Biochemist: The target is a SIR2-like domain-containing protein from Bacillota, possibly just one domain of it: MRMTQEIWNKIINSEMLLIGIGTQLSVKEDNEKQIDEVYDTLAKLAKGRNCFVITSNTDQKLLDGRISKFLTAAPKVEGQEKQWEAYMNWLSCSLTHELTILELGEGFADPMVMRWPFEKVLSMHQKATLIRVHPMLYQVPADLNGRGIGVKENCIQFVKEIAEQLSHE

The starting binder is a nanobody: QVQLQESGGGLVQAGGSLRLSCKASGILLSIVTVTWYRQAPGKERELVALIMRTGQIQTVDSVKGRFTISRDNVQNTVYLEMNNLKPEDTAVYYCNAWDWRTFDFYWGQGTQVTVSS

Where do they meet?

Structural biologist: On a mostly helical surface of the target, taking in W84 through H97 and P117 through Q126. It offers hydrophobic side chains such as M88, L91, L95, V121 and M124, alongside polar N89 and S92 and charged E85 and K120. The nanobody uses all three CDRs and some framework. Numbering is sequential along each chain, with no antibody scheme. All structures and binding outcomes here are computed predictions, not measurements.

Biochemist: Does F103D weaken or strengthen the predicted association?

Structural biologist: It weakens it greatly. Binder F103, in CDR3, rests against the target's L91 and P117, with a backbone hydrogen bond to K120. With aspartate, the model finds no reliable way to dock the nanobody. A short, charged side chain probably cannot replace a ring on that nonpolar patch.

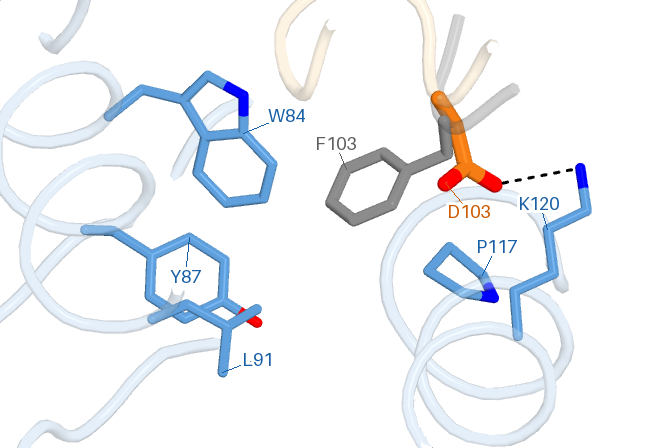
F103D near target L91, P117 and K120, with the old side chain gray, the new one orange and target residues blue. These views use one predicted model apiece and draw its polar contacts as dashes; the text counts only contacts that most of the models share.

Biochemist: Would F105L be expected to raise or lower binding?

Structural biologist: Neither, most likely. Leucine keeps this CDR3 position's contact with target M124, and binder Y37 adds a hydrogen bond to the M124 backbone. An aromatic ring seems unnecessary here. The starting design remains the running best.

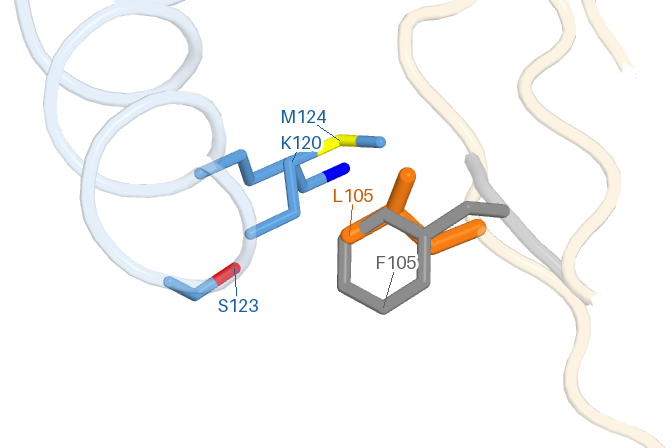
F105L beside target K120, S123 and M124.

Biochemist: Does D104E lose or gain predicted affinity?

Structural biologist: Neither to speak of. Both acids form a salt bridge from CDR3 to target K120, whose flexible side chain can presumably accommodate the extra methylene. Binder R53 stops packing against target E85, at no evident cost.

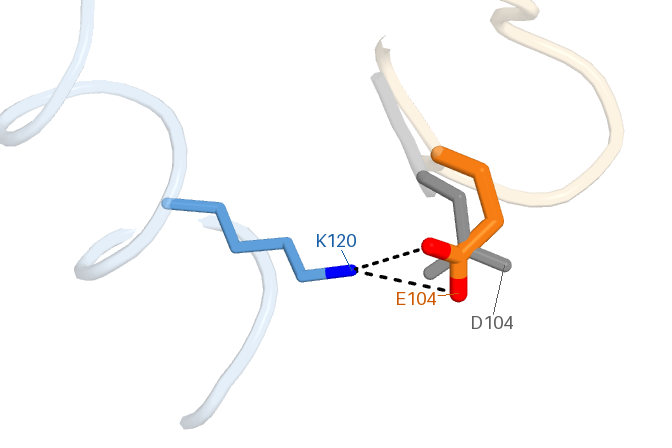
D104E beside target K120.

Biochemist: Up, down or flat for modelled binding after T102Y?

Structural biologist: Flat. This CDR3 threonine only grazes target K120, and tyrosine does no more, so the larger ring seems to find nothing to engage. Binder T33 also loses its packing against target S92.

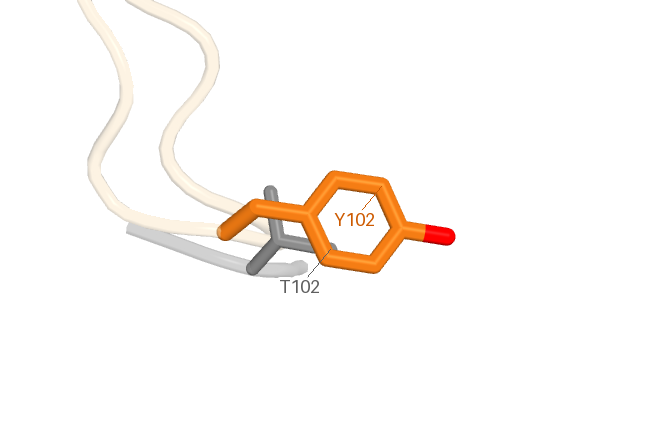
T102Y, with no target residue close enough to be drawn.

Biochemist: In the model, does F105D tighten or loosen the complex?

Structural biologist: It loosens it. Aspartate still touches target M124 and even forms a salt bridge with K120, but binder F103 loses its backbone hydrogen bond to that lysine. I infer that the new charge pair fails to compensate for losing a hydrophobic partner for the methionine.

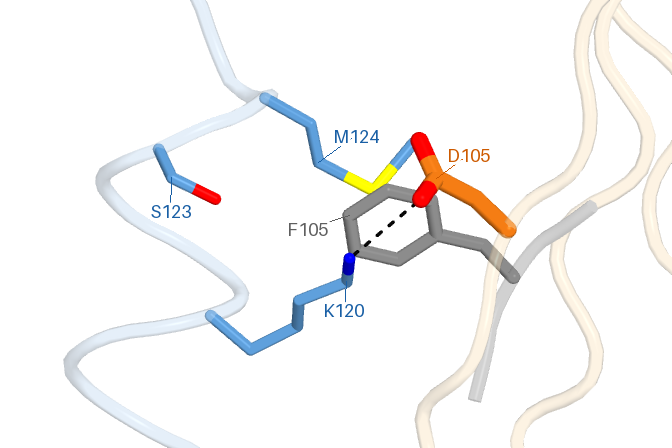
F105D near target K120, S123 and M124.

Biochemist: Is F103E predicted to disrupt the association?

Structural biologist: Yes, it sets it back. Glutamate keeps the contact with target P117 and the backbone bond to K120, but loses L91. Binder Y37 gains a bond to the target's M124 backbone and binder F105 reaches K120, without making up the deficit. The longer chain may explain why glutamate does less harm than aspartate.

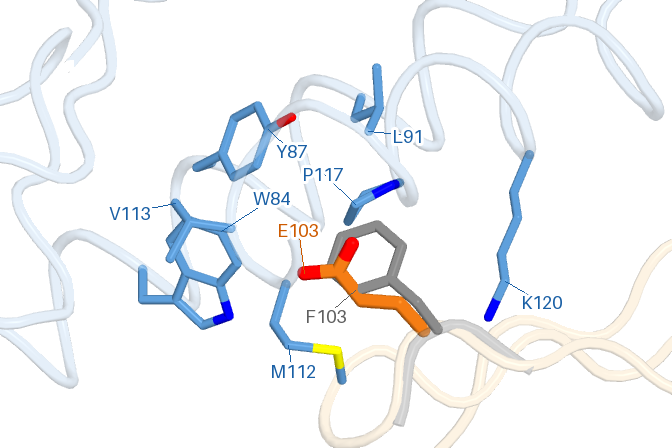
F103E among target residues including L91, P117 and K120.

Biochemist: Does L50Y weaken or strengthen the modelled association?

Structural biologist: It does neither. Leucine in CDR2 lies against target L95. Tyrosine keeps that, adds T96 and hydrogen-bonds to the C93 backbone. Meanwhile binder Q58 loses its packing on target C93 and its bond to T96, and binder R53 its packing on E85. It looks like an even trade, so leucine stays.

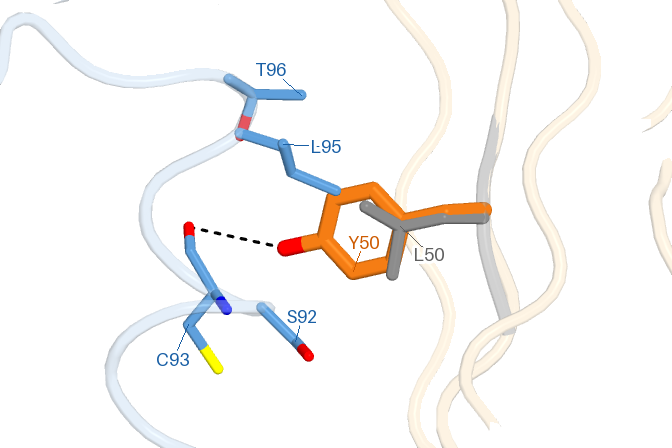
L50Y near target S92, C93, L95 and T96.

Biochemist: Should we expect M52F to raise or lower binding?

Structural biologist: Lower it, most likely. The CDR2 methionine fits against target S92 and C93, whereas phenylalanine leaves the binder's placement uncertain. The rigid ring may be too bulky this close to the helix, though without a trustworthy structure that is only inference.

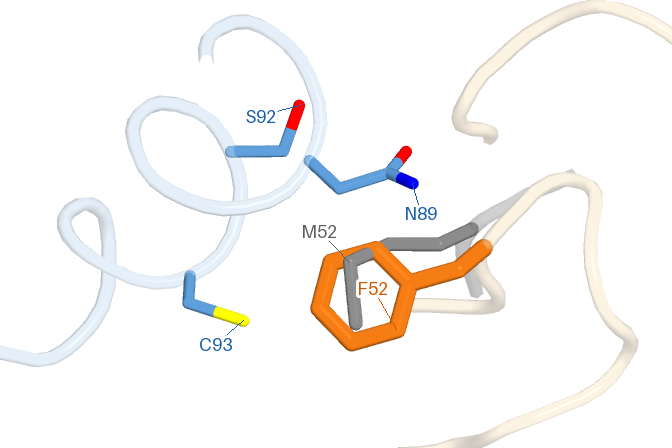
M52F near target N89, S92 and C93.

Biochemist: Is predicted affinity lost or gained with F103R?

Structural biologist: A great deal is lost. The phenylalanine's contacts with target L91, P117 and K120 give way to no dependable binding arrangement. Both signs of charge fare badly here, which suggests that the problem is losing the hydrophobic ring.

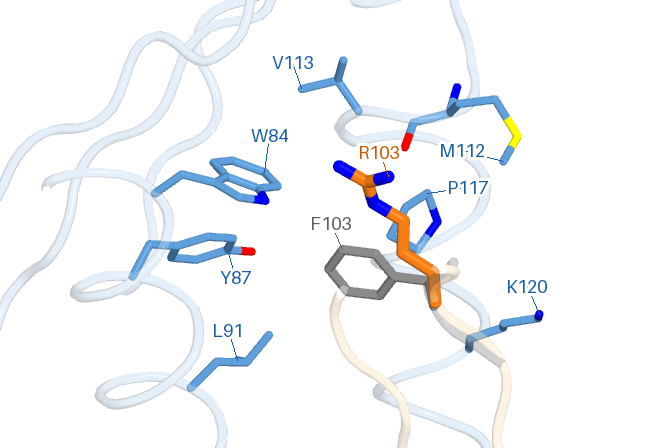
F103R among target residues including W84, L91, P117 and K120.

Biochemist: Modelled binding after T35S: up, down or flat?

Structural biologist: Flat. Threonine in CDR1 just brushes target L95, and serine makes no consistent contact. Binder T33 also stops packing against target S92. The missing methyl group apparently contributes little.

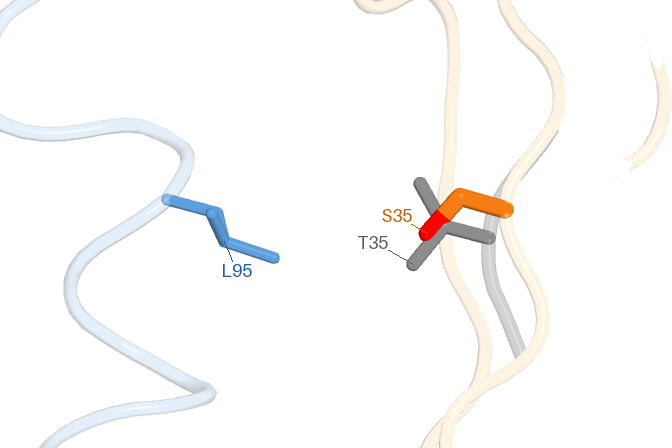
T35S near target L95.

Biochemist: Does F105I tighten or loosen the computed complex?

Structural biologist: Neither, appreciably. Isoleucine retains target M124 and also touches K120, while binder Y37 bonds to the M124 backbone. As with leucine, hydrophobic character seems to matter more than shape. The running best is still the starting design.

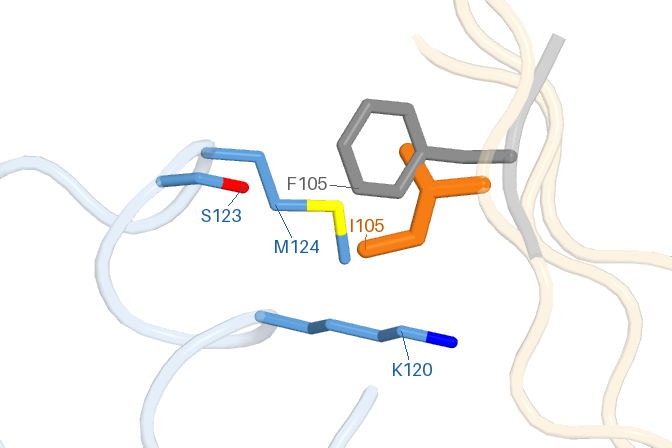
F105I beside target K120, S123 and M124.

Biochemist: Does W98L disrupt the predicted association?

Structural biologist: No, it promotes it, and this mutant becomes the running best. The CDR3 tryptophan touches target L95, V121 and M124, while leucine keeps only M124. However, binder F105 now reaches target K120, and binder W100, which initially packs only against M88, also engages L91, S92 and V121, with a hydrogen bond to S92. Removing bulk may let the loop settle better.

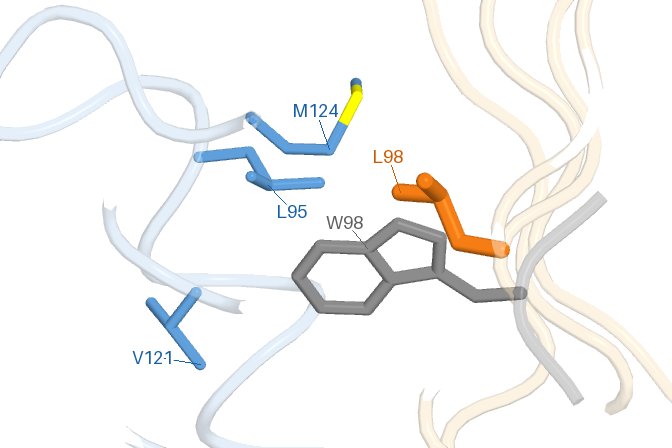
W98L near target L95, V121 and M124.

Biochemist: On that background, does W100H weaken or strengthen the predicted association?

Structural biologist: It weakens it sharply. Of those four target residues, histidine at this CDR3 position keeps only M88, and the bond to S92 goes. Binder L98 switches from target M124 to M88, which binder F103 also picks up. The smaller, more polar ring presumably leaves much of the tryptophan's space unfilled.

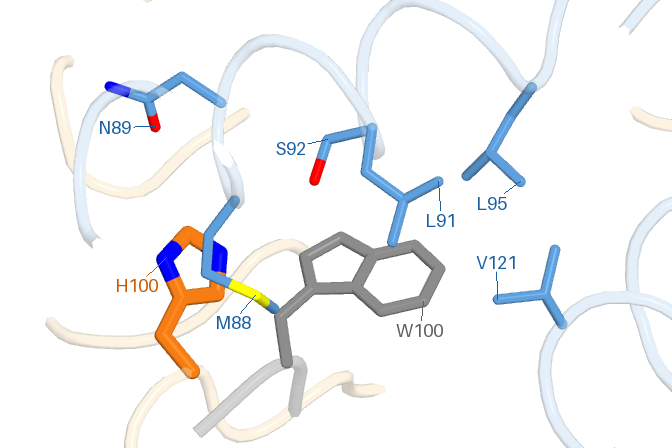
W100H near target M88, L91, S92 and V121.

Biochemist: Relative to the running best, is W100P likely to raise or lower binding?

Structural biologist: It is predicted to lower it drastically, and no convincing complex emerges. Proline cannot match the tryptophan's reach across target M88, L91, S92 and V121 or donate its hydrogen bond, and it may also distort CDR3.

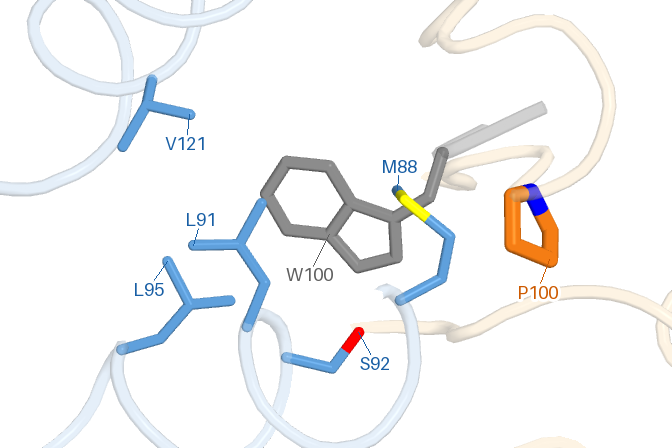
W100P near target M88, L91, S92 and V121.

Biochemist: Does R53T+W100H lose or gain predicted affinity?

Structural biologist: It gains, and both mutations join W98L in the running best. In CDR2, arginine's packing and salt bridge with target E85 give way to threonine's hydrogen bonds to E85 and N89, plus a backbone bond to N89. Binder H100 gives up the tryptophan's contacts with target L91, S92 and V121, keeps M88, and bonds to E85 and, through a backbone contact, W84. Binder L98 again leaves target M124 for M88, joined by binder F103.

Since W100H alone does so badly, the outcome depends on R53T, perhaps because a shorter side chain lets histidine share target E85. There is no mutant with R53T alone, so whether histidine adds anything is unknown.

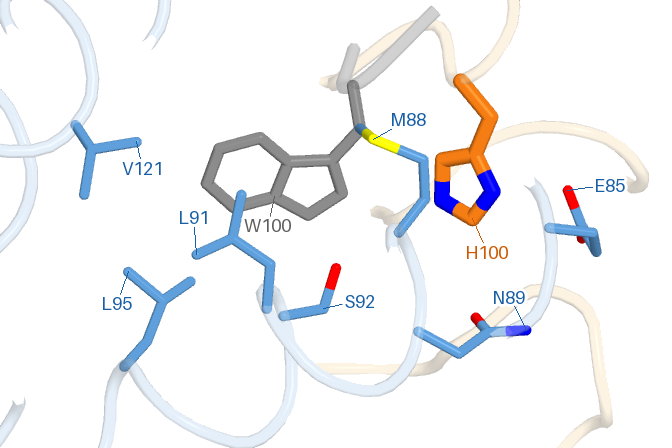
The W100H mutation of R53T+W100H, near target E85, M88, N89 and S92.

Biochemist: And computed binding after F105W: up, down or flat?

Structural biologist: Flat. Tryptophan extends the contact from target M124 to L95 and K120, but K120 loses both its backbone bond with binder F103 and its salt bridge with binder D104. The gains and losses plausibly cancel, and phenylalanine stays.

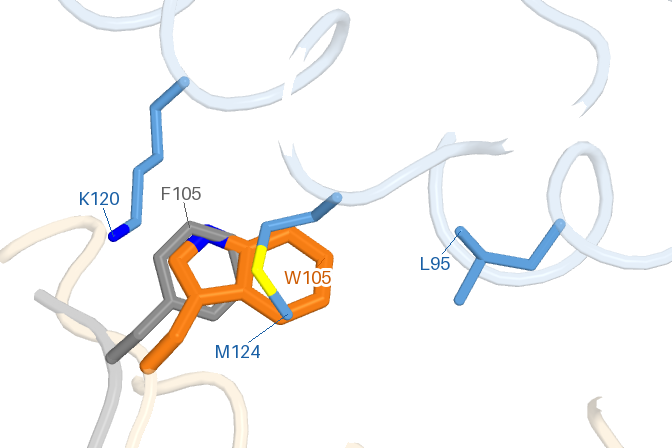
F105W near target L95, K120 and M124.

Biochemist: Does M52I tighten or loosen the modelled complex?

Structural biologist: It tightens it, and is carried into the running best. Methionine by now touches target N89, S92 and C93, and isoleucine keeps N89 and C93. The contacts alone don't explain the gain. A compact, less flexible side chain may sit better against the helix, consistent with phenylalanine's poor showing on the starting design.

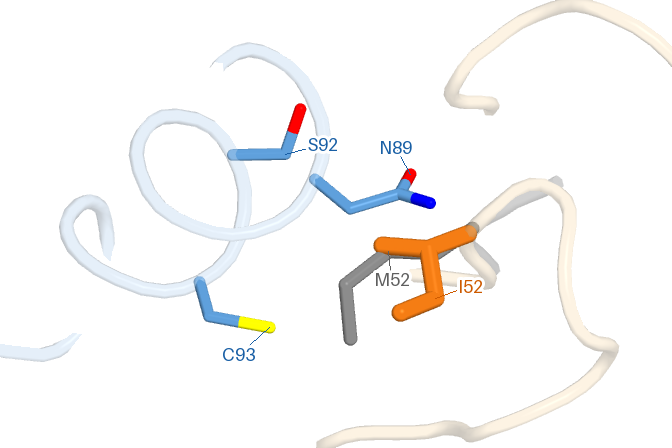
M52I near target N89, S92 and C93.

Biochemist: Would L98F be expected to disrupt the association?

Structural biologist: No, it is essentially unaffected. Either side chain rests against target M88, so in this setting the ring seems to fit without adding anything. Leucine is retained.

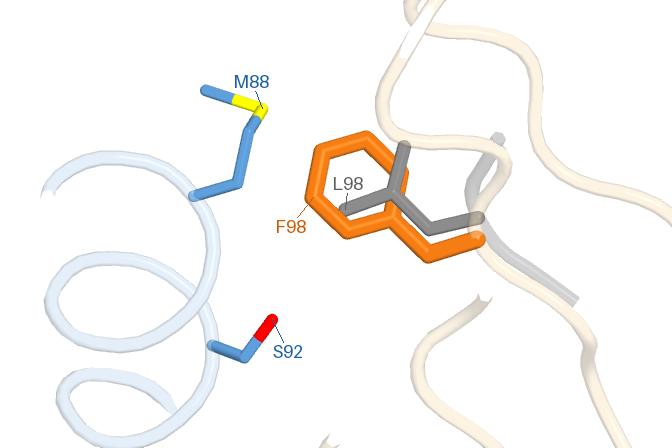
L98F near target M88 and S92.

Biochemist: Which design is best overall?

Structural biologist: The one carrying M52I+R53T+W98L+W100H, predicted to bind far better than the start, with a confidently modelled interface: QVQLQESGGGLVQAGGSLRLSCKASGILLSIVTVTWYRQAPGKERELVALIITTGQIQTVDSVKGRFTISRDNVQNTVYLEMNNLKPEDTAVYYCNALDHRTFDFYWGQGTQVTVSS

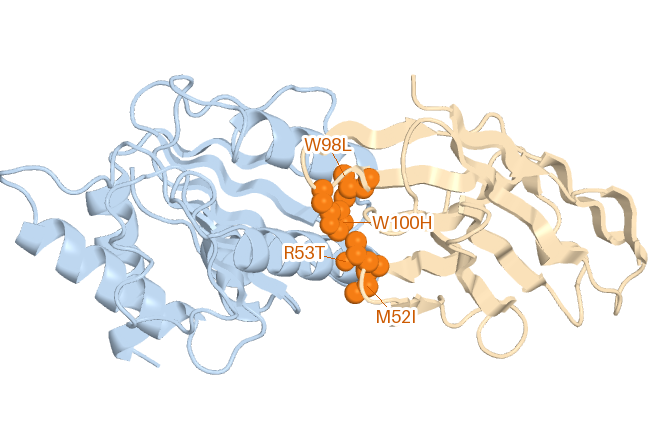
The whole final complex, with the target pale blue, the binder pale orange and side chains that differ from the start as orange spheres.

Biochemist: So what does this target want from a binder?

Structural biologist: The predictions favor a hydrophobic CDR3 core with well-placed polar partners. Binder F103 appears central, ending up against target M88, L91, P117, K120 and V121. Binder position 105 wants a hydrophobic side chain against target M124, with F, L, I and W all serving, and position 104 works with either acid facing K120. At binder 98, leucine is favored over the original tryptophan, and phenylalanine matches it in the final setting.

In CDR2, the model prefers compact isoleucine at 52, against target N89 and C93. Binder 53 and 100 are best chosen together, with threonine and histidine hydrogen-bonding around target W84, E85 and N89. Further support comes from binder T33 on target S92, binder L47, L50 and Q58 along target C93, L95 and T96, and binder E44 and W107 on target Q126 and M124, respectively.

The predictions argue against charge at binder 103, aspartate at 105, phenylalanine at 52, proline at 100, and histidine at 100 while 53 remains arginine. They also give no reason to chase extra contacts for their own sake, since larger rings at binder 50 and 105 merely displace their neighbors' interactions.